# Minibinder variants against MPT64

The target was immunogenic protein MPT64 from Mycobacterium tuberculosis.

Target sequence: APKTYCEELKGTDTGQACQIQMSDPAYNINISLPSYYPDQKSLENYIAQTRDKFLSAATSSTPREAPYELNITSATYQSAIPPRGTQAVVLKVYQNAGGTHPTTTYKAFDWDQAYRKPITYDTLWQADTDPLPVVFPIVQGELSKQTGQQVSIAPNAGLDPVNYQNFAVTNDGVIFFFNPGELLPEAAGPTQVLVPRSAIDSMLA

Starting binder sequence: SKFRGLRILTRVLLRILEEAGPEMSESQRRAARILKRALKSEADLEIFKKYFRGKSFEEFREFLKKNLGFSEEFVEENEDELRKEYEEFQKEQ

Folding the sequences together gives this model.
């Protein structure tokens, strides 16, 4: 039988998750992935690339008091809304690899069950729609609620699709995951906002 | 149209950004793409219009440097034109 993606990543499948754990005086790696995702090659490639980059940094000859850390957790999402069912995996990637401070970022993968293809920002929307003038005010309002103060995000960032590339489609709408610095200053850290179906259904593909 | 002044200002900004040509920074390339999209979308223009409501030219000047990647030199070289077009845009609000 062919290797599972968990075996390809040298992980242990617990029946509920794929666990990849490596310990060394120079580093600790802890990665938890779902046992199954239809686009396992995309997950496998991302994890391998992220791990290899981390290991390259961690195995430098520079002496350190504490090991570098790579911790990845995952959450899964799905929608059953006709005509397209979807699945998503969102990774939360923590790295402490010798920079000025640890980082935490999101990386999202979305899958179209009907067409058996990844969903990208561009294919999330109907052709020739302009979703960000609707989405951006909702996101800004929700971030203001979450922070307890009025957030004023510049339009060059709020209307830039590059800042909306990590998302998960759900039955309630689309959750957008924002990495530090994408919409809010880096010190605000990662955030997420659900944009409800009522606001965007007419524009979703 | 109700966006005439903002469209003129936006075209001026694009001309200035594009004068860097192949040496445009990634921030400047992103700015140019966003501004080009806004010229084709009244919904995008409305977002920009609302953002600049009540903002001084000095605040706009800082936006150009911090958000659109304008160098100090580009702003200084174009300040008279930018101030004129910004003030004309603000009169329409």

All structures and binding outcomes here were predicted by computation, and none was measured.

## Trial 1: I34F + L68F

I34F + L68F gave a predicted gain over the starting binder and became the parent for further substitutions. In binder helix 2, Ile34 had rested against the target's charged Asp160, whereas Phe34 lay across target Pro155, Asn156 and Leu159. Proline and leucine offer nonpolar surface that probably suited the ring. In helix 4, Phe68 met target Asn156 as Leu68 had. Either substitution could have contributed.

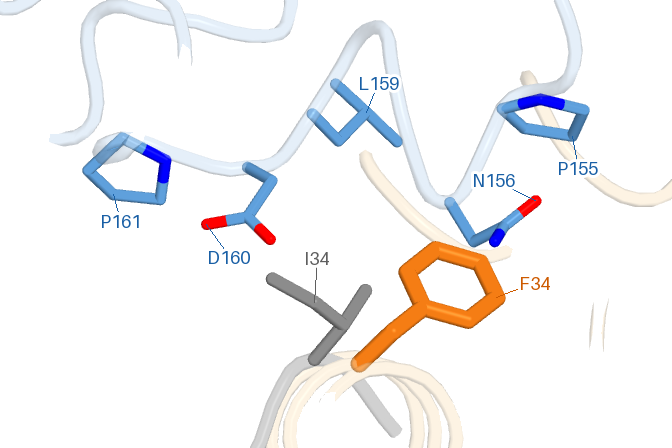
I34F near target Pro155, Asn156, Leu159 and Asp160, with the old side chain gray, the new one orange and target residues blue. Throughout, dashed lines are the polar contacts of just the one model drawn; the discussion ignores those that don't recur across predictions.

## Trial 2: A38L + N67E

A38L + N67E left predicted binding about the same, so the parent stayed. Binder position 38, in helix 2, had no consistent target contact with either side chain. In helix 4, Glu67 replaced Asn67's backbone hydrogen bond to target Asn156 with another hydrogen bond to that residue and also touched target Ala154. Binder Phe63 lost target Ala154 and Pro155, which may have offset any benefit.

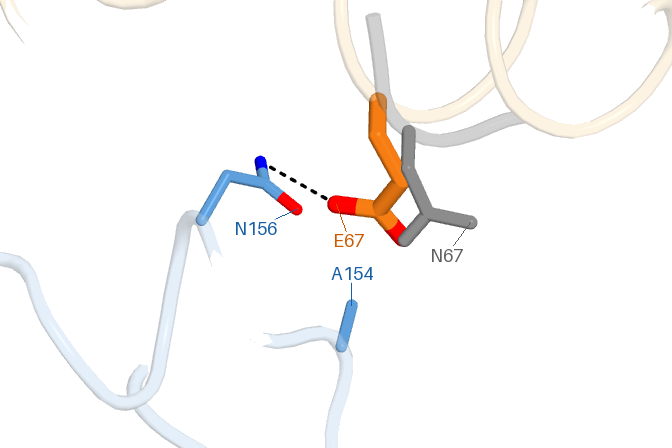
N67E beside target Ala154 and Asn156.

## Trial 3: R37V + D44L + Y51E

A large predicted loss followed R37V + D44L + Y51E. In the parent, Arg37 of helix 2 had grazed the target, Asp44 of helix 3 had touched target Leu159 close to Asp130, and Tyr51 of the same helix had covered target Ala154 and Pro155. The variant could not be placed reliably, so its contacts were unknown. Exchanging an aromatic ring for a carboxylate over nonpolar residues was one plausible cause.

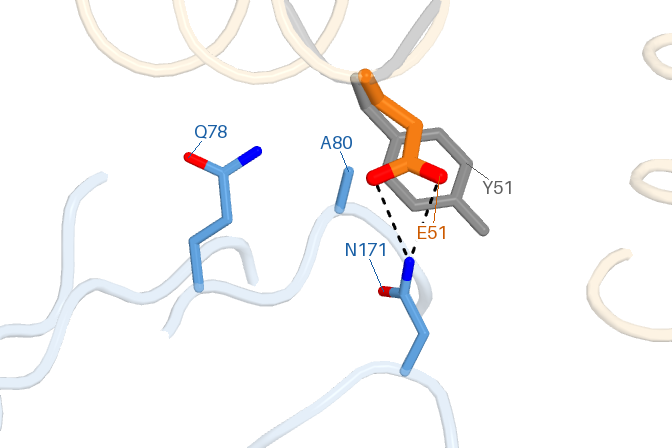
Y51E with the parent overlaid on the variant's pose, showing target Gln78, Ala80 and Asn171.

## Trial 4: F34D + D44W + Y51Q

F34D + D44W + Y51Q produced a large predicted loss, with no dependable model of the complex. Binder Phe34 and Tyr51 had both leaned on target Pro155, and polar replacements probably removed much of the nonpolar cover there. Binder Trp44 eliminated a negative charge near target Asp130, but its own effect could not be separated.

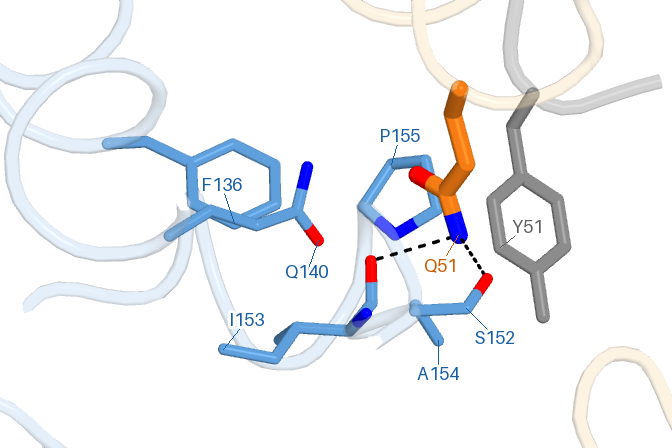
Y51Q with target Ser152, Ile153, Ala154 and Pro155.

## Trial 5: R37W + D44M + F63D

The result of R37W + D44M + F63D was a large predicted loss. Binder Trp37 only brushed the target, like the arginine before it, and Met44 reached target Pro133 while keeping Leu159. In helix 4, Asp63 gave up Phe63's contacts with target Ala154 and Pro155. Binder Ser41, Ala43 and Phe68 also lost contacts, suggesting that the damage spread, perhaps from placing a charge in a nonpolar site.

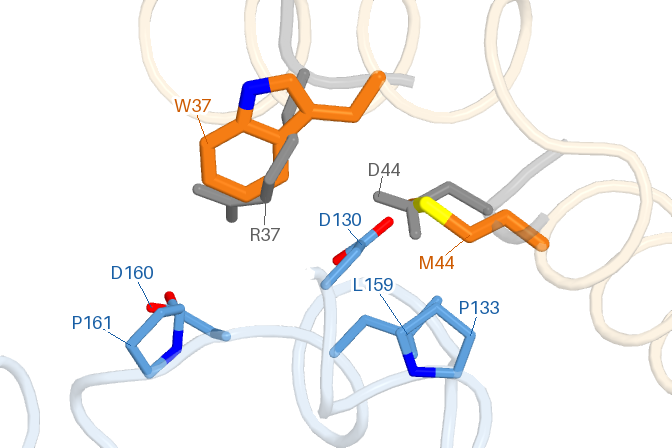
D44M + R37W near target Asp130, Pro133, Leu159 and Pro161.

## Trial 6: F34Q + N67S

F34Q + N67S brought a large predicted loss. Binder Gln34 hydrogen-bonded to the backbone of target Asn156 but lacked the phenylalanine's contacts with Pro155 and Leu159. Binder Ser67 preserved the backbone hydrogen bond at its position, while Phe63 came away from target Ala154 and Pro155. New polar contacts, including a salt bridge from binder Arg37 to target Asp130, apparently could not make up for the lost nonpolar ones.

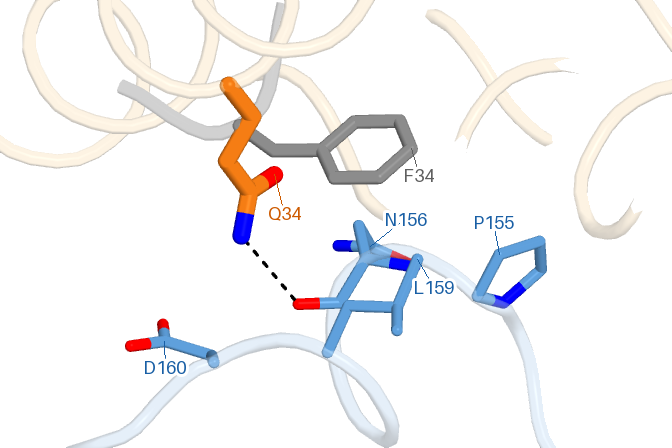
F34Q with target Pro155, Asn156, Leu159 and Asp160.

## Trial 7: E19A + M24A + E42D

With E19A + M24A + E42D, predicted binding was essentially unchanged and the parent was retained. These binder positions lay in helix 1, a loop and helix 3, respectively. None engaged the target consistently before or after, which fitted the neutral result.

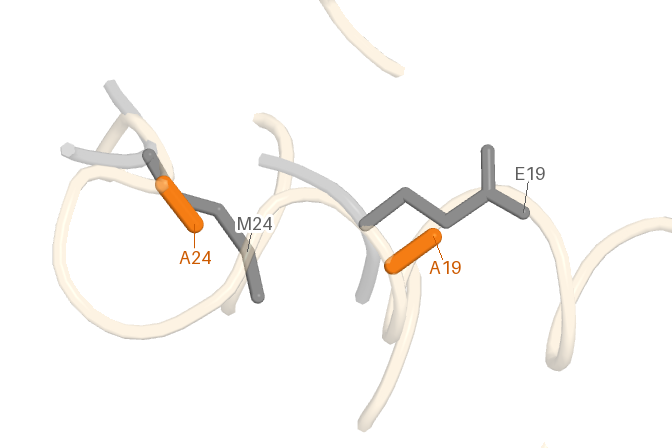
E19A + M24A, with no target residue near enough to draw.

## Trial 8: K2R + D44Y + E76K

K2R + D44Y + E76K yielded a predicted gain, and all three were carried forward. Binder Asp44 had held a negative charge near target Asp130. Tyr44 instead hydrogen-bonded to that aspartate and lay against target Pro133 and Leu159, although binder Ser41 lost its own bond to the aspartate. Relief of repulsion and added nonpolar contact were the likeliest explanation. Binder positions 2, in a loop, and 76, in helix 5, stayed off the interface, but their effects were not tested separately.

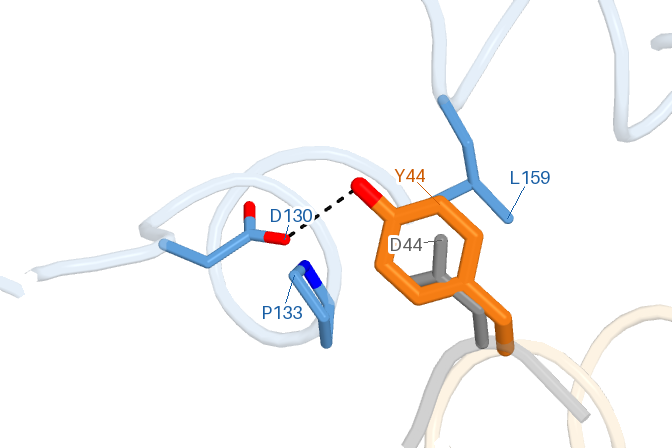
D44Y beside target Asp130, Pro133 and Leu159.

## Trial 9: R30D + F34Y + Y51L

Against the new parent, R30D + F34Y + Y51L showed a large predicted loss and had no trustworthy placement. Arg30 in binder helix 2 had formed a salt bridge with target Asp160, which an aspartate would tend to repel. Binder Tyr34 added a hydroxyl at a largely nonpolar site, and Leu51 lacked the ring that had spanned target Ser152 through Pro155. Any of these might have been responsible.

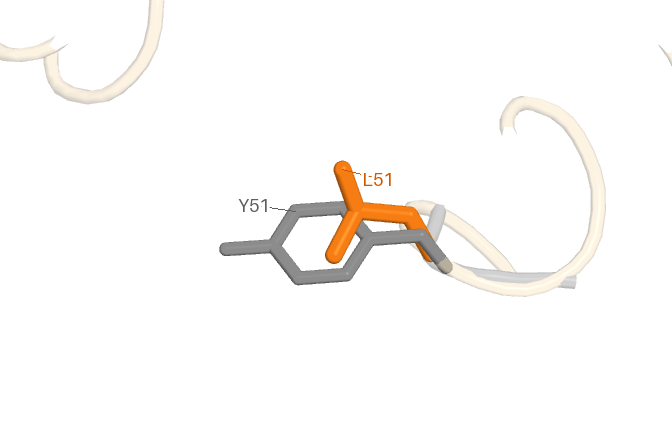
Y51L with the parent overlaid on the variant's pose and no target residue within drawing range.

## Trial 10: A43L + Y44N + Y51Q

A43L + Y44N + Y51Q, all in binder helix 3, led to a large predicted loss. Leu43 touched target Pro133 as Ala43 had. Asn44 kept the hydrogen bond to target Asp130 and the contact with Leu159 but no longer reached Pro133. Of the target stretch from Ser152 to Pro155, binder Gln51 retained only Pro155. Losing both rings probably outweighed additions elsewhere, such as a salt bridge from binder Arg33 to target Asp160.

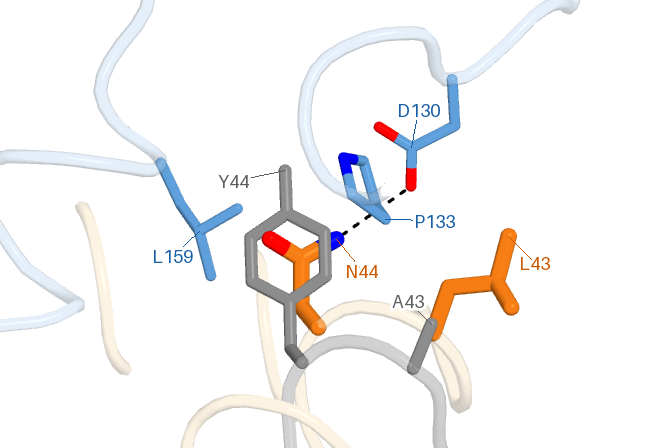
Y44N + A43L near target Asp130, Pro133 and Leu159.

## Trial 11: Y44S + Y51M + F63W

For Y44S + Y51M + F63W, the predicted loss was large. The short binder Ser44 scarcely reached target Asp130, Pro133 and Leu159, all of which the tyrosine had engaged, and binder Met51 held only target Pro155. Binder Trp63 kept the phenylalanine's contacts with target Ala154 and Pro155, so reduced coverage from positions 44 and 51 seemed the more likely cause.

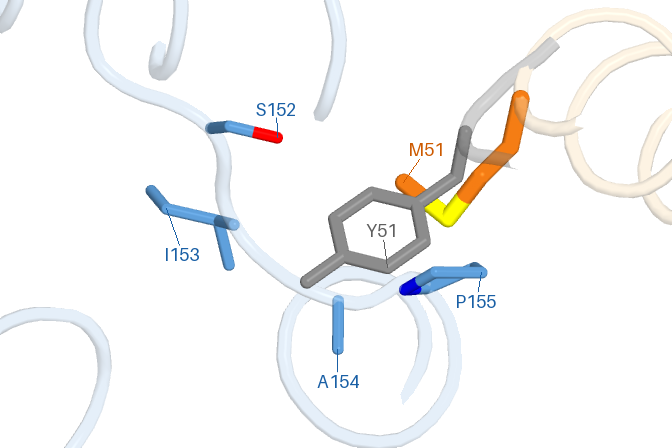
Y51M alongside target Ser152, Ile153, Ala154 and Pro155.

## Trial 12: L45Q + N67Q + Q93L

L45Q + N67Q + Q93L made no appreciable difference to predicted binding and was not kept. Binder Gln67 maintained the backbone hydrogen bond to target Asn156 and added a contact with Ala154, without evident benefit. Binder positions 45, in helix 3, and 93, at the chain's end, had no lasting target contact in either design.

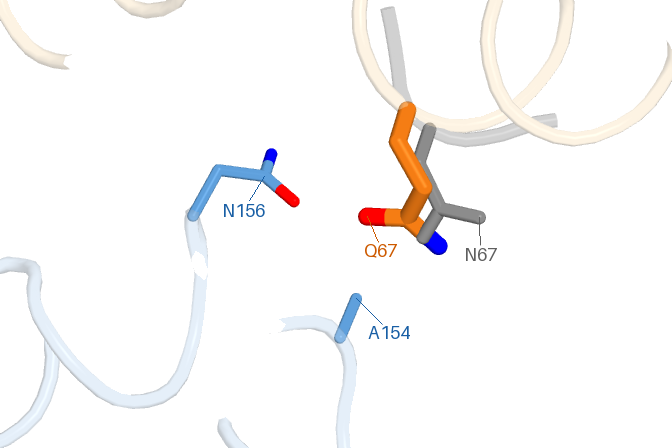
N67Q beside target Ala154 and Asn156.

## Trial 13: N67Q + V75I

N67Q + V75I was predicted to be level with the parent, which remained in place. Binder Gln67 again touched target Ala154 and kept the bond to Asn156, while position 75 in helix 5 stayed outside the interface. Contacts lost elsewhere, including binder Arg37's hydrogen bond to the backbone of target Leu159, had no apparent net cost.

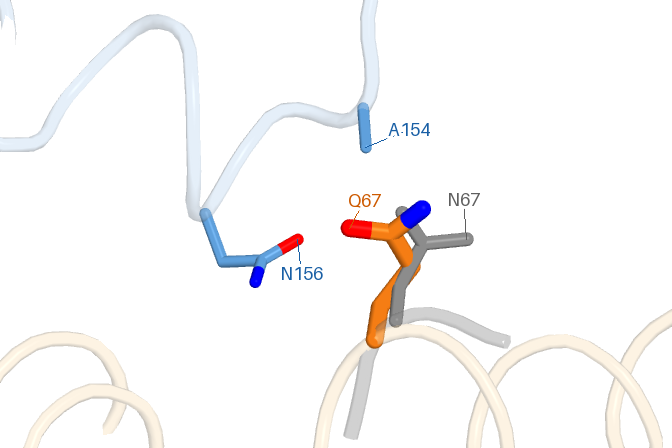
N67Q with target Ala154 and Asn156.

## Trial 14: L17V + R53K + N67Q

Neither a predicted gain nor a loss came from L17V + R53K + N67Q, and the parent stood. Binder positions 17, in helix 1, and 53, in a loop, had no persistent target partners. Binder Gln67 behaved as before, and Tyr51 lost target Ser152. Similar results with different accompanying substitutions suggested that glutamine and asparagine were about interchangeable at position 67.

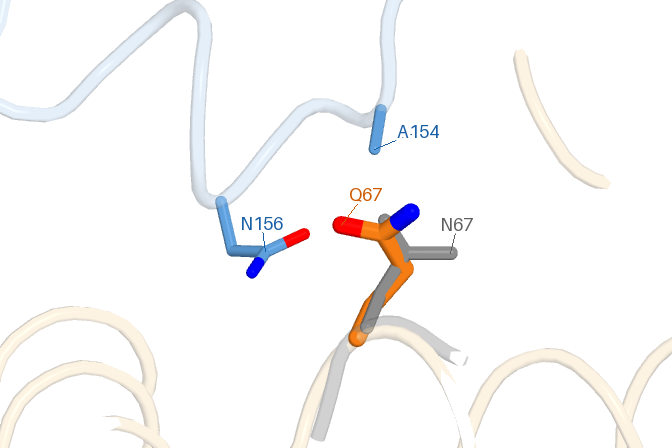
N67Q near target Ala154 and Asn156.

## Trial 15: L17V + A38L + Y44R

L17V + A38L + Y44R gave a slight predicted gain and became the parent. Binder Arg44 formed a salt bridge with target Asp130 in place of the tyrosine's hydrogen bond, while still lying against Pro133 and Leu159. Binder Ile47 picked up target Pro137, and binder Phe63 lost target Ala154 and Pro155.

Arginine's charged tip and hydrocarbon stem plausibly suited an acid bordered by nonpolar residues. L17V and A38L made no regular target contact and had appeared in neutral trials, which pointed toward Y44R without isolating it.

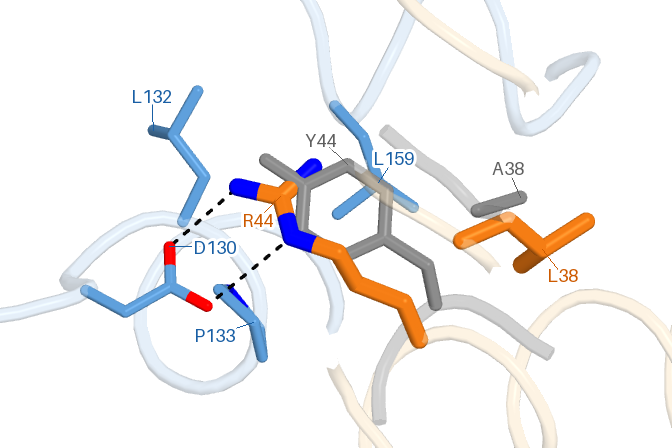
Y44R + A38L with target Asp130, Leu132, Pro133 and Leu159.

## Trial 16: S25N + F68Y + D80E

S25N + F68Y + D80E resulted in a predicted loss. Binder Tyr68 stayed against target Asn156 and added a hydrogen bond to it, but binder Asn67 lost its backbone bond to the same residue, and binder Ile47 lost target Pro137. The hydroxyl may have disturbed the local fit, though contacts gained elsewhere left the explanation incomplete. Binder positions 25, in a loop, and 80, in helix 5, remained off the interface.

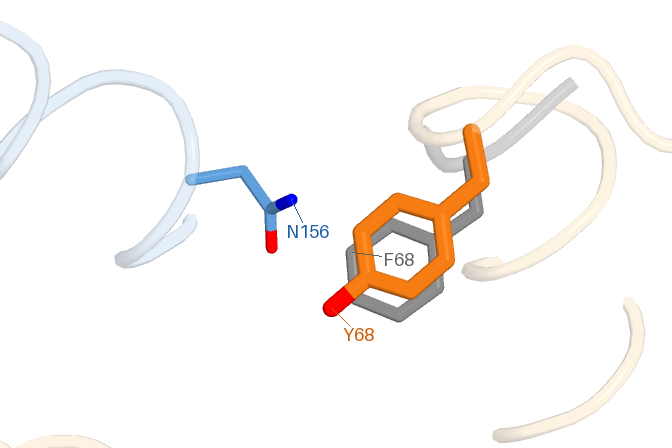
F68Y beside target Asn156.

## Trial 17: F34S + R44Y + Y51I

A large predicted loss came with F34S + R44Y + Y51I, and the binder's position on the target became uncertain. Tyrosine at binder position 44 had served in an earlier parent, so giving up the salt bridge to target Asp130 seemed insufficient as an explanation. More probably, serine and isoleucine could not replace the binder's Phe34 and Tyr51 rings around target Pro155.

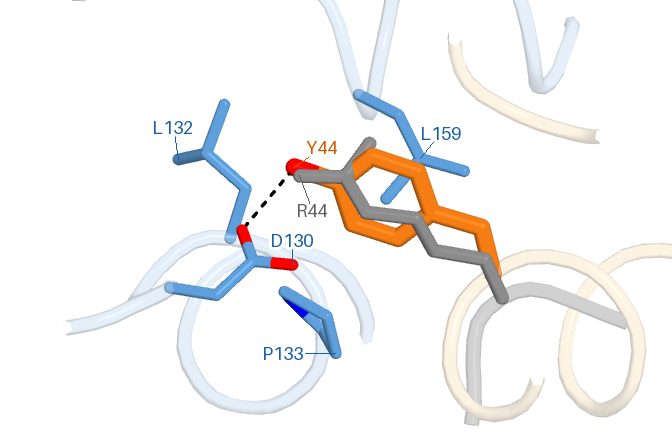
R44Y with target Asp130, Leu132, Pro133 and Leu159.

## Trial 18: E42P + K49R + R53E

Predicted binding held about steady with E42P + K49R + R53E, so the parent was kept. Binder positions 42 and 49, in helix 3, and 53, in a loop, had no stable target contacts before or after. Salt bridges appeared from binder Arg30 and Arg37 to target Asp160 and Asp130, respectively, while binder Tyr51 lost target Ile153. The extra charge pairs brought no net advantage.

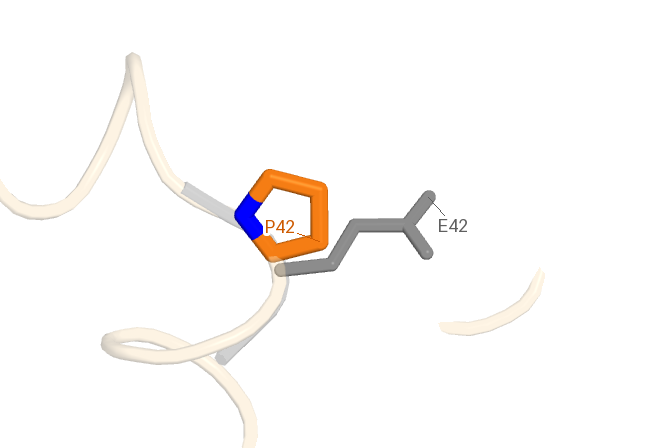
E42P, with no target residue close enough to show.

## The overall best design

Final binder sequence: SRFRGLRILTRVLLRIVEEAGPEMSESQRRAARFLKRLLKSEARLEIFKKYFRGKSFEEFREFLKKNFGFSEEFVKENEDELRKEYEEFQKEQ

The variant from trial 15 ranked highest, with a large predicted gain over the start and a confidently modelled interface. Relative to the starting binder, it carried K2R + L17V + I34F + A38L + D44R + L68F + E76K.

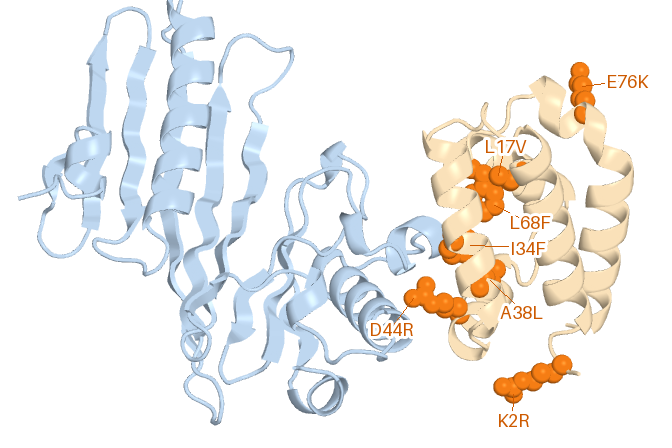
The whole final complex, with the target pale blue, the binder pale orange and side chains that differ from the start as orange spheres.

## What MPT64 wants from a binder

The predictions favored aromatic cover around target Pro155. Binder Phe34 lay over target Pro155, Asn156 and Leu159, and binder Tyr51 over target Ile153, Ala154 and Pro155. Every variant replacing either suffered a large predicted loss, although each also carried other substitutions.

At binder position 44, they favored a side chain that could bond to target Asp130 while reaching Pro133 and Leu159: tyrosine or, in a slightly better design, arginine. Nearby, the nonpolar binder residues Ala43 and Ile47 met target Pro133, with the isoleucine extending to target Phe136 and Pro137. Position 47 was never varied. At target Asn156, the preferred binder had Phe68 and a backbone hydrogen bond involving Asn67, where glutamine and glutamate were also tolerated. Trials confined to positions off the interface changed little.

On the binder, the predictions argued against an acid at position 44 facing target Asp130, and less directly against acids at 30 and 63, short polar residues at 44, and an added hydroxyl on Phe34 or Phe68. Above all, they disfavored giving up the rings at 34 and 51, even when new hydrogen bonds or salt bridges formed elsewhere.